Client: My target is N-acetylglucosamine kinase from Sphingobacteriaceae: MVSNALTTVFRNAFIDVENDAIGSAYATCGNDKGFTCVLGSGSNIAFFDGTSVQYGNQGLGFILGNEGSGAWFGKELVTSFLYGTMPAGLRKAFKEEYKVDKEVIIENVYQRPMPNIYLSSFAPFMEQRRNDPFIEELLSSGLDKFVVTHLLPYADHRKYPCHFVGSIAWHFKDVITAVCKKHHITVGKILARPIGELMEYIQRSGGIQA

My starting design is an antibody Fv: VH: QVQLQESGAEVMKPGASVKISCKATGYTNTDDFNEWVKQRPGHGLEWIGEINIEYGVTYYNEKFKGKATFTADTSSNTAYMQLSSLTSEDSAVYYCARELLETEYWGQGTTLTVSS VL: DIELTQSPATLSVTPGDSVSLSCRASQSIRNSVHWYQQKSHESPRLLIKYANFRESGIPSRFSGSGSGTDFTLSINSVETEDFGMYFCQQYYESSDTFGGGTKLEIK

This is the structural model for those sequences.
């Protein structure tokens, strides 16, 4: 039926947007110039000039880079846990919630597939303890490191809005806003996933479901 | 045999400072936190903060920032807490505690009396 | 800060009675609760860790239960050495908090 065909077209368009940097740029920037920052299990940034995305020389992967991502915060949590420098209460809670020790962590990071996903799986510990001073400092420093490392090198980083997409961006948007304010950066949209905003963009521009 | 030995009772005047010690014996590992806890009569237990003996990392309860200062001596496995600008509100029993090899140990308590 | 509310404040019982002491957290703290006993003129003694795990050397008449916001310390057949103060502690966040305590006293 015609209704089923339209549903299939929109489903495919959403799949393409979720896997495509330009779709993410449309969901945030619309037709306007701006930066699109992804903060999920990994992290990256692109500039949208209104028609195409432009990448800088960045993205060192989860071992050397991905600053401010779930994997990056996971590394910081795990290292403070293993070195015993995490506050003692948090260290006890971390151990009990995840049932981990050095041997379990080393196995999952070095001997099993997808260590970046494993490391990202510790991010909920921070969201659950959003107001904890240790967690606040970790979040602030990590998101500051993303901005300083990846956004500030763009000469015109204050000329255009900076949009954020991903689970880290969504759950810690108050921290992102504070960090951006510190660096005089105009914050645009902050989205968990681009798919809902892409639907609104299509509807606003007179797409086929209108 | 692990024991935490605190320094003896103190009687102090308002405005003074005092330094309370907590020495671990029967155990040579220094990479654990030493916890400090205050107990006033009728007020229960209050966590003051902690210091990691080996790394010197400190965390303070916000209520005690500026009041308490932690230091440690790794060679003697001793933690110290200095309390400054003493008032009658500082009169309490002060405990140290450590978790060593998954077992929690407590000092005997140091009674501080602040009186004019 | 996470607040722990203990009830009742005082519990008067006869040796041989079974009792339950309540600790309620102001937000979910999962199982990040310890229970302590403090007898007169002694330092606190850890009884139960992680809400329900009995510390080594603690008699089996002590048990802990609960998760989230509501926690219970149970003492089956109270003995004369059990009288004293009982505190819950949370370590869910980096700044520890103790409950106000429950006094267990002889009737």
């Amino acid at each position: 039926m015609v209704s089923n065909a339209l549903t299939t077209v929109f489903r495919n368009a959403f799949i393409d947007v979720e896997n495509d940097a330009i779709g993410s740029a449309y969901a945030t920037c619309g037709n306007d110039k701006g930066f699109t920052c992804v903060l999920g299990s990994g992290s990256n940034i692109a500039f949208f000039d209104g028609t195409s995305v432009q990448y800088g020389n960045q993205g060192l992967g989860f071992i050397l880079g991905n600053e401010g991502s779930g994997a990056w915060f996971g590394k910081e949590l795990v290292t403070s846990f293993l070195y015993g420098t995490m506050p003692a209460g948090l260290r006890k809670a971390f151990k009990e919630e995840y049932k981990v020790d050095k041997e379990v962590i080393i196995e999952n990071v070095y001997q099993r597939p997808m260590p970046n996903i494993y490391l990202s799986s510790f991010a909920p510990f921070m969201e659950q303890r959003r107001n904890d001073p240790f967690i606040e400092e970790l979040l602030s420093s990590g998101l500051d490191k993303f901005v300083v490392t990846h956004l500030l090198p763009y000469a015109d980083h204050r000329k255009y809005p900076c949009h954020f997409v991903g689970s880290i961006a969504w759950h810690f948007k108050d921290v992102i806003t504070a960090v951006c304010k510190k660096h005089h950066i105009t914050v645009g949209k902050i989205l968990a996933r681009p798919i809902g905003e892409l639907m609104e963009y299509i509807q606003r521009s007179g797409g086929i479901q209108a | 045999q692990v024991q935490l030995q605190e320094s003896g009772a103190e009687v102090m005047k308002p405005g003074a400072s005092v330094k309370i010690s907590c020495k671990a014996t029967g155990y040579t590992n220094t990479d654990d936190f030493n916890e400090w806890v205050k107990q006033r009569p009728g007020h229960g237990l209050e966590w003051i903060g902690e210091i990691n003996i080996e790394y010197g990392v400190t965390y303070y309860n916000e209520k005690f920032k500026g009041k308490a200062t932690f230091t440690a001596d790794t060679s003697s496995n001793t933690a110290y807490m200095q309390l400054s600008s003493l008032t009658s509100e500082d009169s309490a029993v002060y405990y140290c505690a450590r978790e060593l090899l998954e077992t929690e140990y407590w000092g005997q308590g140091t009674t501080l009396t602040v009186s004019s | 800060d996470i607040e722990l509310t203990q009830s009742p404040a005082t519990l008067s019982v006869t040796p041989g009675d079974s009792v339950s002491l309540s600790c309620r957290a102001s937000q979910s703290i999962r199982n990040s609760v310890h229970w302590y006993q403090q007898k007169s003129h002694e330092s606190p003694r850890l009884l139960i860790k992680y809400a329900n795990f009995r510390e080594s050397g603690i008699p089996s008449r002590f048990s802990g239960s609960g998760s989230g916001t509501d926690f219970t310390l149970s003492i089956n057949s109270v003995e004369t050495e059990d009288f004293g103060m009982y505190f819950c502690q949370q370590y869910y966040e980096s700044s520890d908090t103790f409950g106000g305590g429950t006094k267990l006293e002889i009737k």

How does it sit?

Consultant: Every structure and outcome here is computed rather than measured, so real binding may differ. Numbering is sequential along each chain; binder residues carry VH or VL, and all others are the target's.

VH covers the loop from Gly84 to Pro87 and the start of the following helix, with VH Glu102 pairing with Lys95. VL lies along that helix as far as Glu97, and its CDR3 reaches Gln128, Arg129 and Asp132.

Client: VH Asp31, in CDR1, has no lasting contact. Does binding get worse or better with VH Asp31Asn?

Consultant: Better, the model predicts, so the swap enters the parent sequence, the best design so far. Asparagine hydrogen-bonds to the Tyr83 backbone, probably because its amide can donate a hydrogen where aspartate cannot.

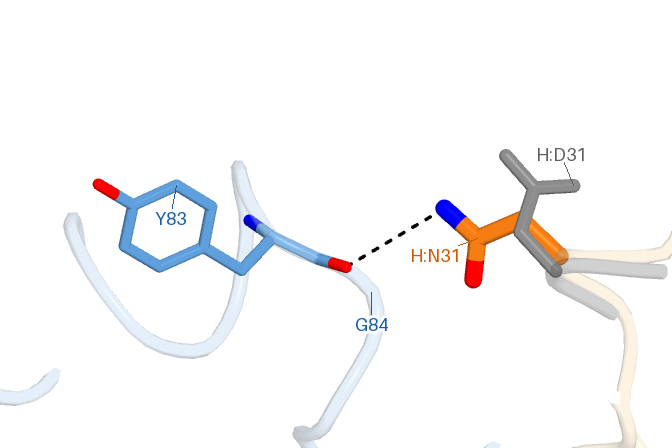
VH Asp31Asn beside Tyr83 and Gly84, with the old side chain gray, the new one orange and target residues blue. Each close-up shows one of several predicted models, with close polar atoms joined by dashes; the text counts only contacts that most of the models share.

Client: VH Tyr59, in CDR2, hydrogen-bonds to the Thr85 backbone and rests against Pro87 and Phe134. Is VH Tyr59Thr bad news?

Consultant: Yes, predicted binding suffers badly, and no reliable pose emerges. Threonine is probably too short to span those contacts.

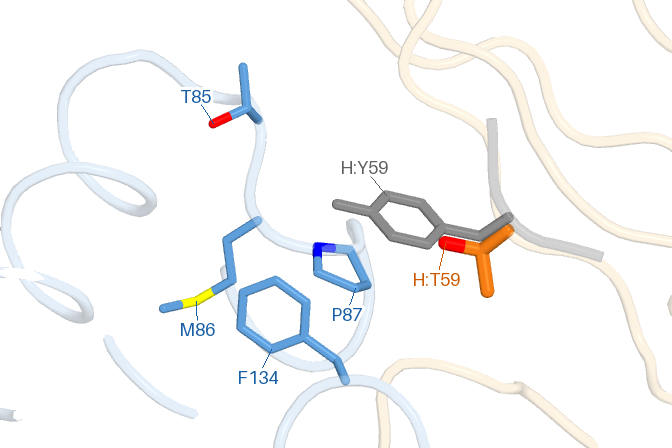
VH Tyr59Thr overlaid on the parent pose, near Thr85, Pro87 and Phe134.

Client: VL Arg54 has no stable contact, VL Tyr92 hydrogen-bonds with Gln128 and Arg129, and VL Ser94 bonds to Asp132 while touching Pro87 and Leu90. Do VL Arg54Leu, Tyr92Phe and Ser94Asn together improve binding, or are they a liability?

Consultant: They're a large predicted liability, leaving the placement uncertain. Asparagine may crowd serine's snug site, but this round cannot separate the swaps.

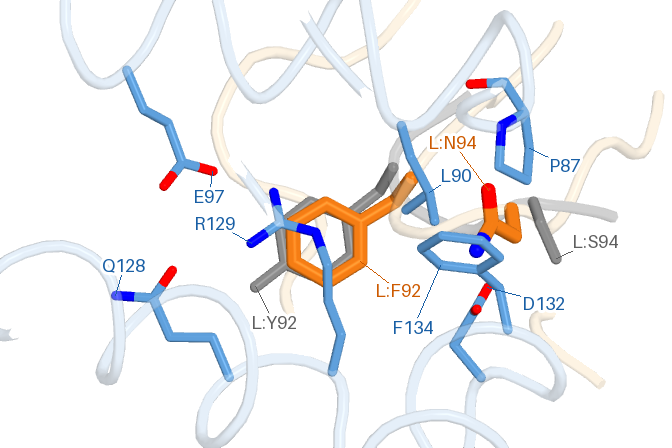
VL Ser94Asn and Tyr92Phe overlaid on the parent pose, near Pro87, Arg129 and Asp132.

Client: VH Phe33, in CDR1, lies against Thr85, Met86 and Ala88. Is binding worse or better with VH Phe33Tyr, plus VH Tyr59Phe and VL Tyr92Phe at the tyrosines we've discussed?

Consultant: Far worse, by prediction, with no trustworthy structure. Each swap adds or removes just a hydroxyl. Losing the bond from VH Tyr59 to Thr85 is one plausible cause.

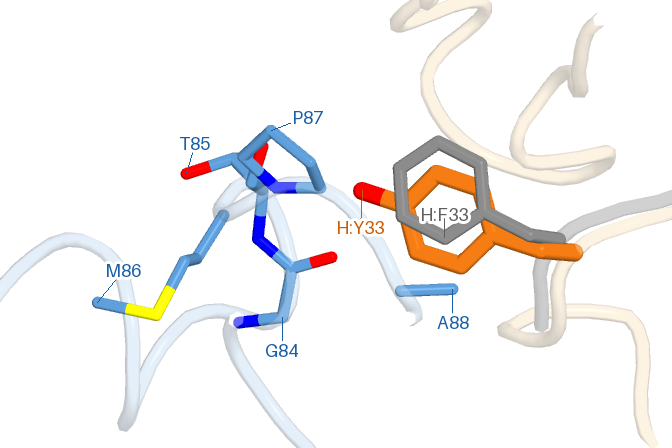
VH Phe33Tyr overlaid on the parent pose, near Thr85, Met86 and Ala88.

Client: VH Glu50 bonds to the Ala88 backbone, VH Tyr55 touches Thr85, and VL Tyr92 still meets Gln128 and Arg129. Are VH Glu50Phe, VH Tyr55Trp and VL Tyr92His bad news?

Consultant: Yes, expected binding falls steeply, and the model cannot settle on a pose. Phenylalanine cannot keep glutamate's hydrogen bond, though any of these swaps could contribute.

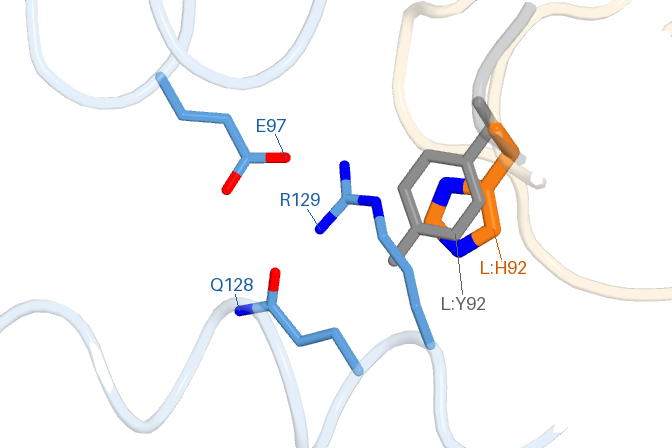
VL Tyr92His overlaid on the parent pose, near Gln128 and Arg129.

Client: Back to the ring against Thr85, Met86 and Ala88. Does VH Phe33Val alone improve binding, or is it a liability?

Consultant: It's a predicted liability. Valine only grazes Gly84 and Ala88. The lost packing apparently outweighs gains elsewhere, including a salt bridge from VH Glu35 to Lys92.

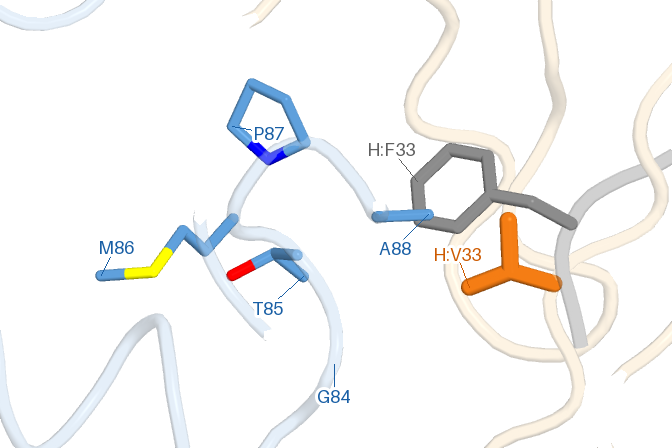
VH Phe33Val beside the target stretch from Gly84 to Ala88.

Client: VL Glu93 presses against Asp132, VL Tyr92 against Arg129, and VH Tyr55 against Thr85. Does binding get worse or better with VH Tyr55Arg, VL Tyr92Phe and VL Glu93Thr?

Consultant: Better, as modelled, and all three join the parent sequence. Arginine touches Tyr83 as well as Thr85. Phenylalanine lies against Gln128 and Arg129 and keeps its backbone bond to the latter, so the hydroxyl seems dispensable here. Threonine only brushes Asp132, plausibly relieving repulsion between the acids. No single swap can take the credit.

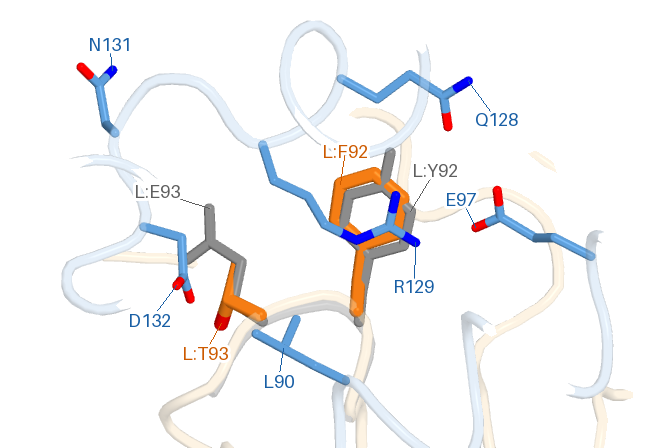
VL Tyr92Phe and Glu93Thr near Gln128, Arg129 and Asp132.

Client: VL Arg30, in CDR1, forms a salt bridge with Glu97. Is VL Arg30Lys bad news?

Consultant: No, the prediction is neutral news. Lysine keeps the bridge and adds a hydrogen bond to Gln128, suggesting either positive side chain serves. The parent sequence retains arginine.

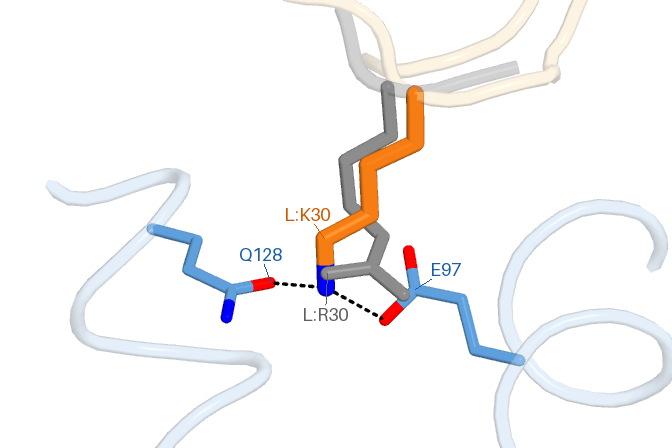
VL Arg30Lys beside Glu97 and Gln128.

Client: VL Asn31 hydrogen-bonds to Glu96, while VH Glu35 skims Ala88 and VL Ser32 skims Ala93. Do VH Glu35Leu, VL Asn31Lys and VL Ser32Glu improve binding, or are they a liability?

Consultant: They're a severe liability in the model, with no dependable pose to inspect. Possibly the Glu96 bond is lost, or the new glutamate is repelled by Glu96 and Glu97.

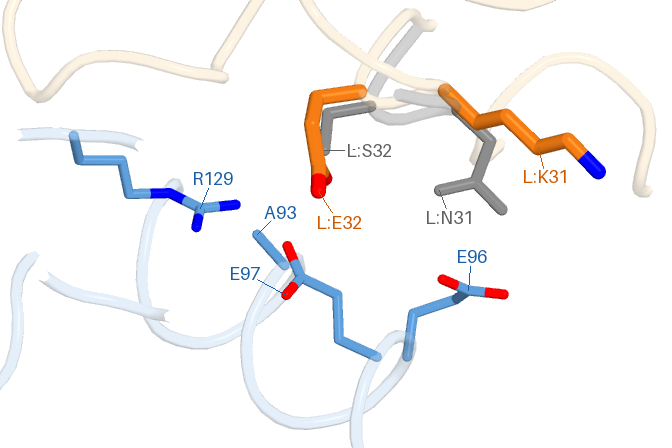
VL Ser32Glu and Asn31Lys overlaid on the parent pose, near Ala93, Glu96 and Glu97.

Client: VL Tyr91 rests on Gly89 and Lys92, with VL Ser32 near Ala93 and VH Tyr59 on the target loop. Is binding worse or better with VH Tyr59Ser, VL Ser32Met and VL Tyr91Asp?

Consultant: Much worse, the computation says, and the pose is unresolved. Two packing rings disappear at once. Shortening VH Tyr59 already hurts on its own, so that may be explanation enough.

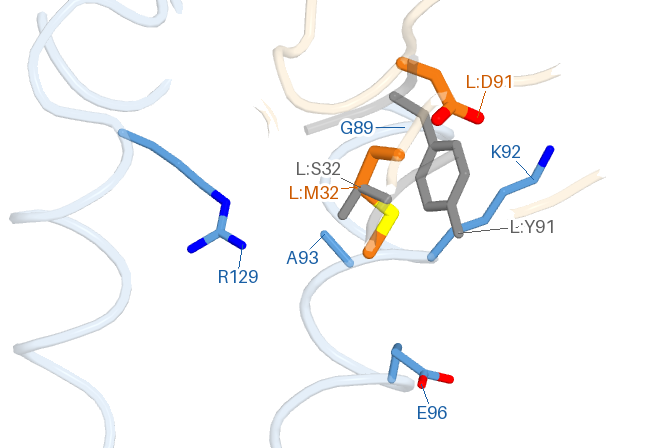
VL Tyr91Asp and Ser32Met near Gly89, Lys92 and Ala93.

Client: VH Asn31 bonds to Tyr83, VH Phe33 covers Thr85, Met86 and Ala88, and VL Tyr91 meets Gly89 and Lys92. Are VH Asn31Gly, VH Phe33Tyr and VL Tyr91Phe bad news?

Consultant: No, predicted binding is about level, and the parent sequence stands. Glycine loses the Tyr83 bond, the new tyrosine bonds to the backbones of Thr85 and Met86, and phenylalanine keeps its helix contacts and adds Ala93. Gains and losses may cancel. Since VH Phe33Tyr is tolerated here and VL Tyr92Phe is already present, suspicion for the earlier hydroxyl round falls on VH Tyr59Phe.

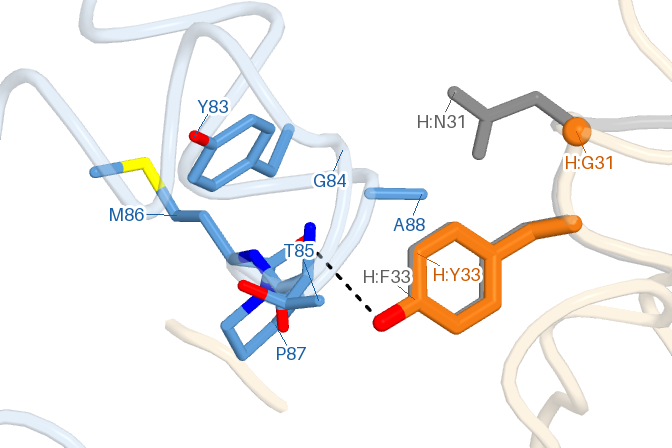
VH Phe33Tyr and Asn31Gly near Tyr83, Thr85 and Met86.

Client: VH Asn52, in CDR2, hydrogen-bonds to the Gly84 backbone. Does VH Asn52Ile improve binding, or is it a liability?

Consultant: It's a major predicted liability. Isoleucine touches Thr85 but cannot make that bond. VH Asn31 and VH Arg55 also lose Tyr83, and VH Val57 loses Thr85, suggesting that VH Asn52 aligns its neighbours on the loop.

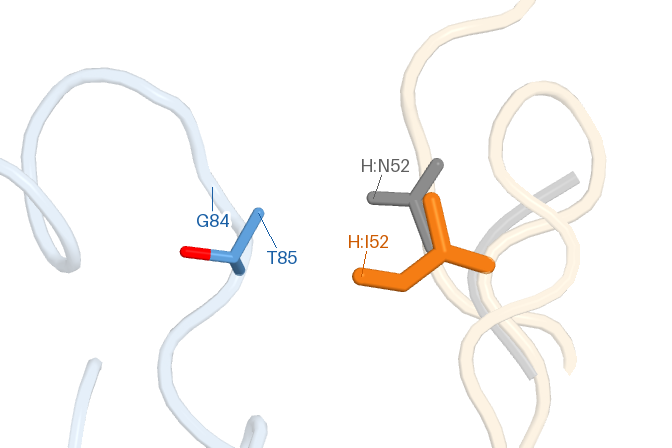
VH Asn52Ile beside Gly84 and Thr85.

Client: In the CDR3 loops, VH Glu99 hardly reaches Lys92, VL Asp96 grazes Gly89, and VL Tyr91 lies against both. Does binding get worse or better with VH Glu99Asp, VL Tyr91Phe and VL Asp96Gln?

Consultant: Better, by prediction, and all three carry forward. The shorter aspartate forms a salt bridge with Lys92, phenylalanine preserves the packing, and glutamine lightly touches Ala88, Gly89 and Lys92. Elsewhere, VH Arg55 gains a bond to the Tyr83 backbone and VH Leu101 meets Arg91, while VL Ser94 loses Leu90. The bridge is a likely contributor, though nothing isolates it.

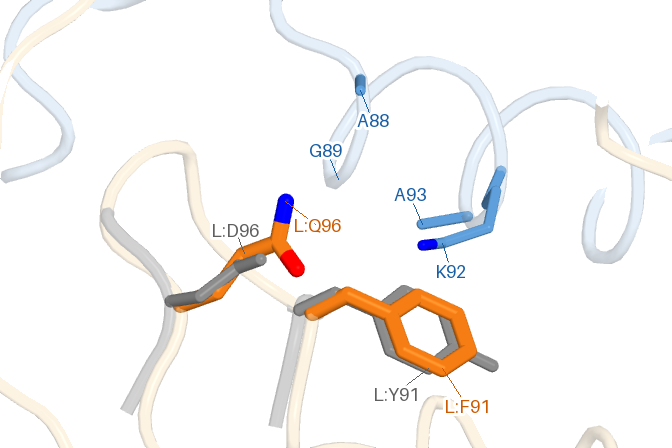
VL Tyr91Phe and Asp96Gln near Ala88, Gly89 and Lys92.

Client: VH Phe33 now covers Met86, Pro87 and Ala88, VL Ser32 skims Ala93, and VL Tyr50 leans on Lys92 and Glu96. Are VH Phe33Pro, VL Ser32Leu and VL Tyr50Glu bad news?

Consultant: No, it's neutral news for modelled binding, and they aren't kept. Proline meets Ala88 and Arg91, leucine meets Ala93 and Glu96, and VH Asp32 gains a salt bridge with Arg91. That may offset placing glutamate beside Glu96 and losing the Tyr83 bonds and the Lys92 bridge.

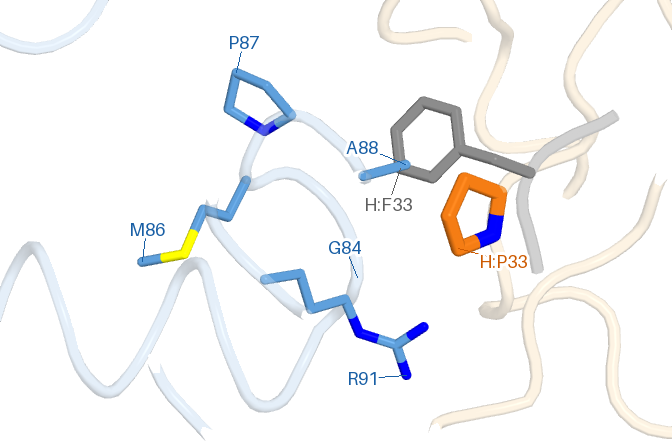
VH Phe33Pro near Met86, Ala88 and Arg91.

Client: Which design comes out best overall?

Consultant: The one carrying VH Asp31Asn, Tyr55Arg and Glu99Asp with VL Tyr91Phe, Tyr92Phe, Glu93Thr and Asp96Gln. Its interface is confidently modelled, and it is predicted to bind far better than the start: VH: QVQLQESGAEVMKPGASVKISCKATGYTNTNDFNEWVKQRPGHGLEWIGEINIERGVTYYNEKFKGKATFTADTSSNTAYMQLSSLTSEDSAVYYCARDLLETEYWGQGTTLTVSS VL: DIELTQSPATLSVTPGDSVSLSCRASQSIRNSVHWYQQKSHESPRLLIKYANFRESGIPSRFSGSGSGTDFTLSINSVETEDFGMYFCQQFFTSSQTFGGGTKLEIK

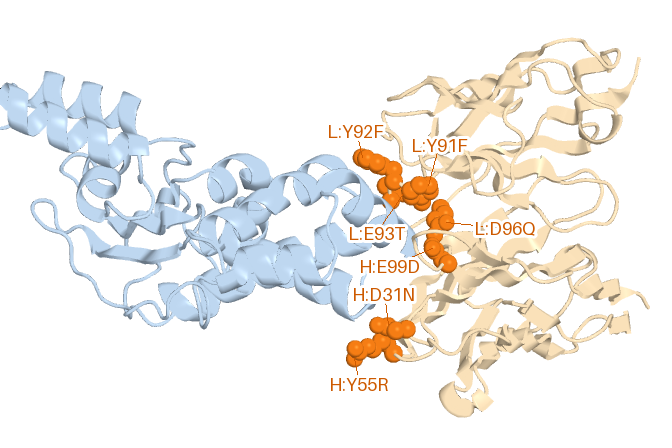
The whole final complex, target pale blue and binder pale orange, with side chains that differ from the start as orange spheres.

Client: So what does this target want from a binder?

Consultant: The predictions favor hydrogen bonds to the backbone from Tyr83 to Ala88, supplied by VH Asn31, Glu50, Asn52, Arg55 and Tyr59. Single swaps argue most strongly for keeping VH Asn52 and VH Tyr59. They also favor a ring over valine at VH position 33, although proline is tolerated alongside other changes.

Along the helix, they favor complementary charges: VH Asp99 for Lys92, VH Glu102 for Lys95, and arginine or lysine at VL position 30 for Glu97. Phenylalanine suffices at VL positions 91 and 92, while polar VL Asn31 and VL Ser94 look worth keeping. On the weaker evidence of combined swaps, avoid acids facing Glu96, Glu97 or Asp132, and bulky replacements for the hydrogen-bonding VH Glu50 and VL Ser94.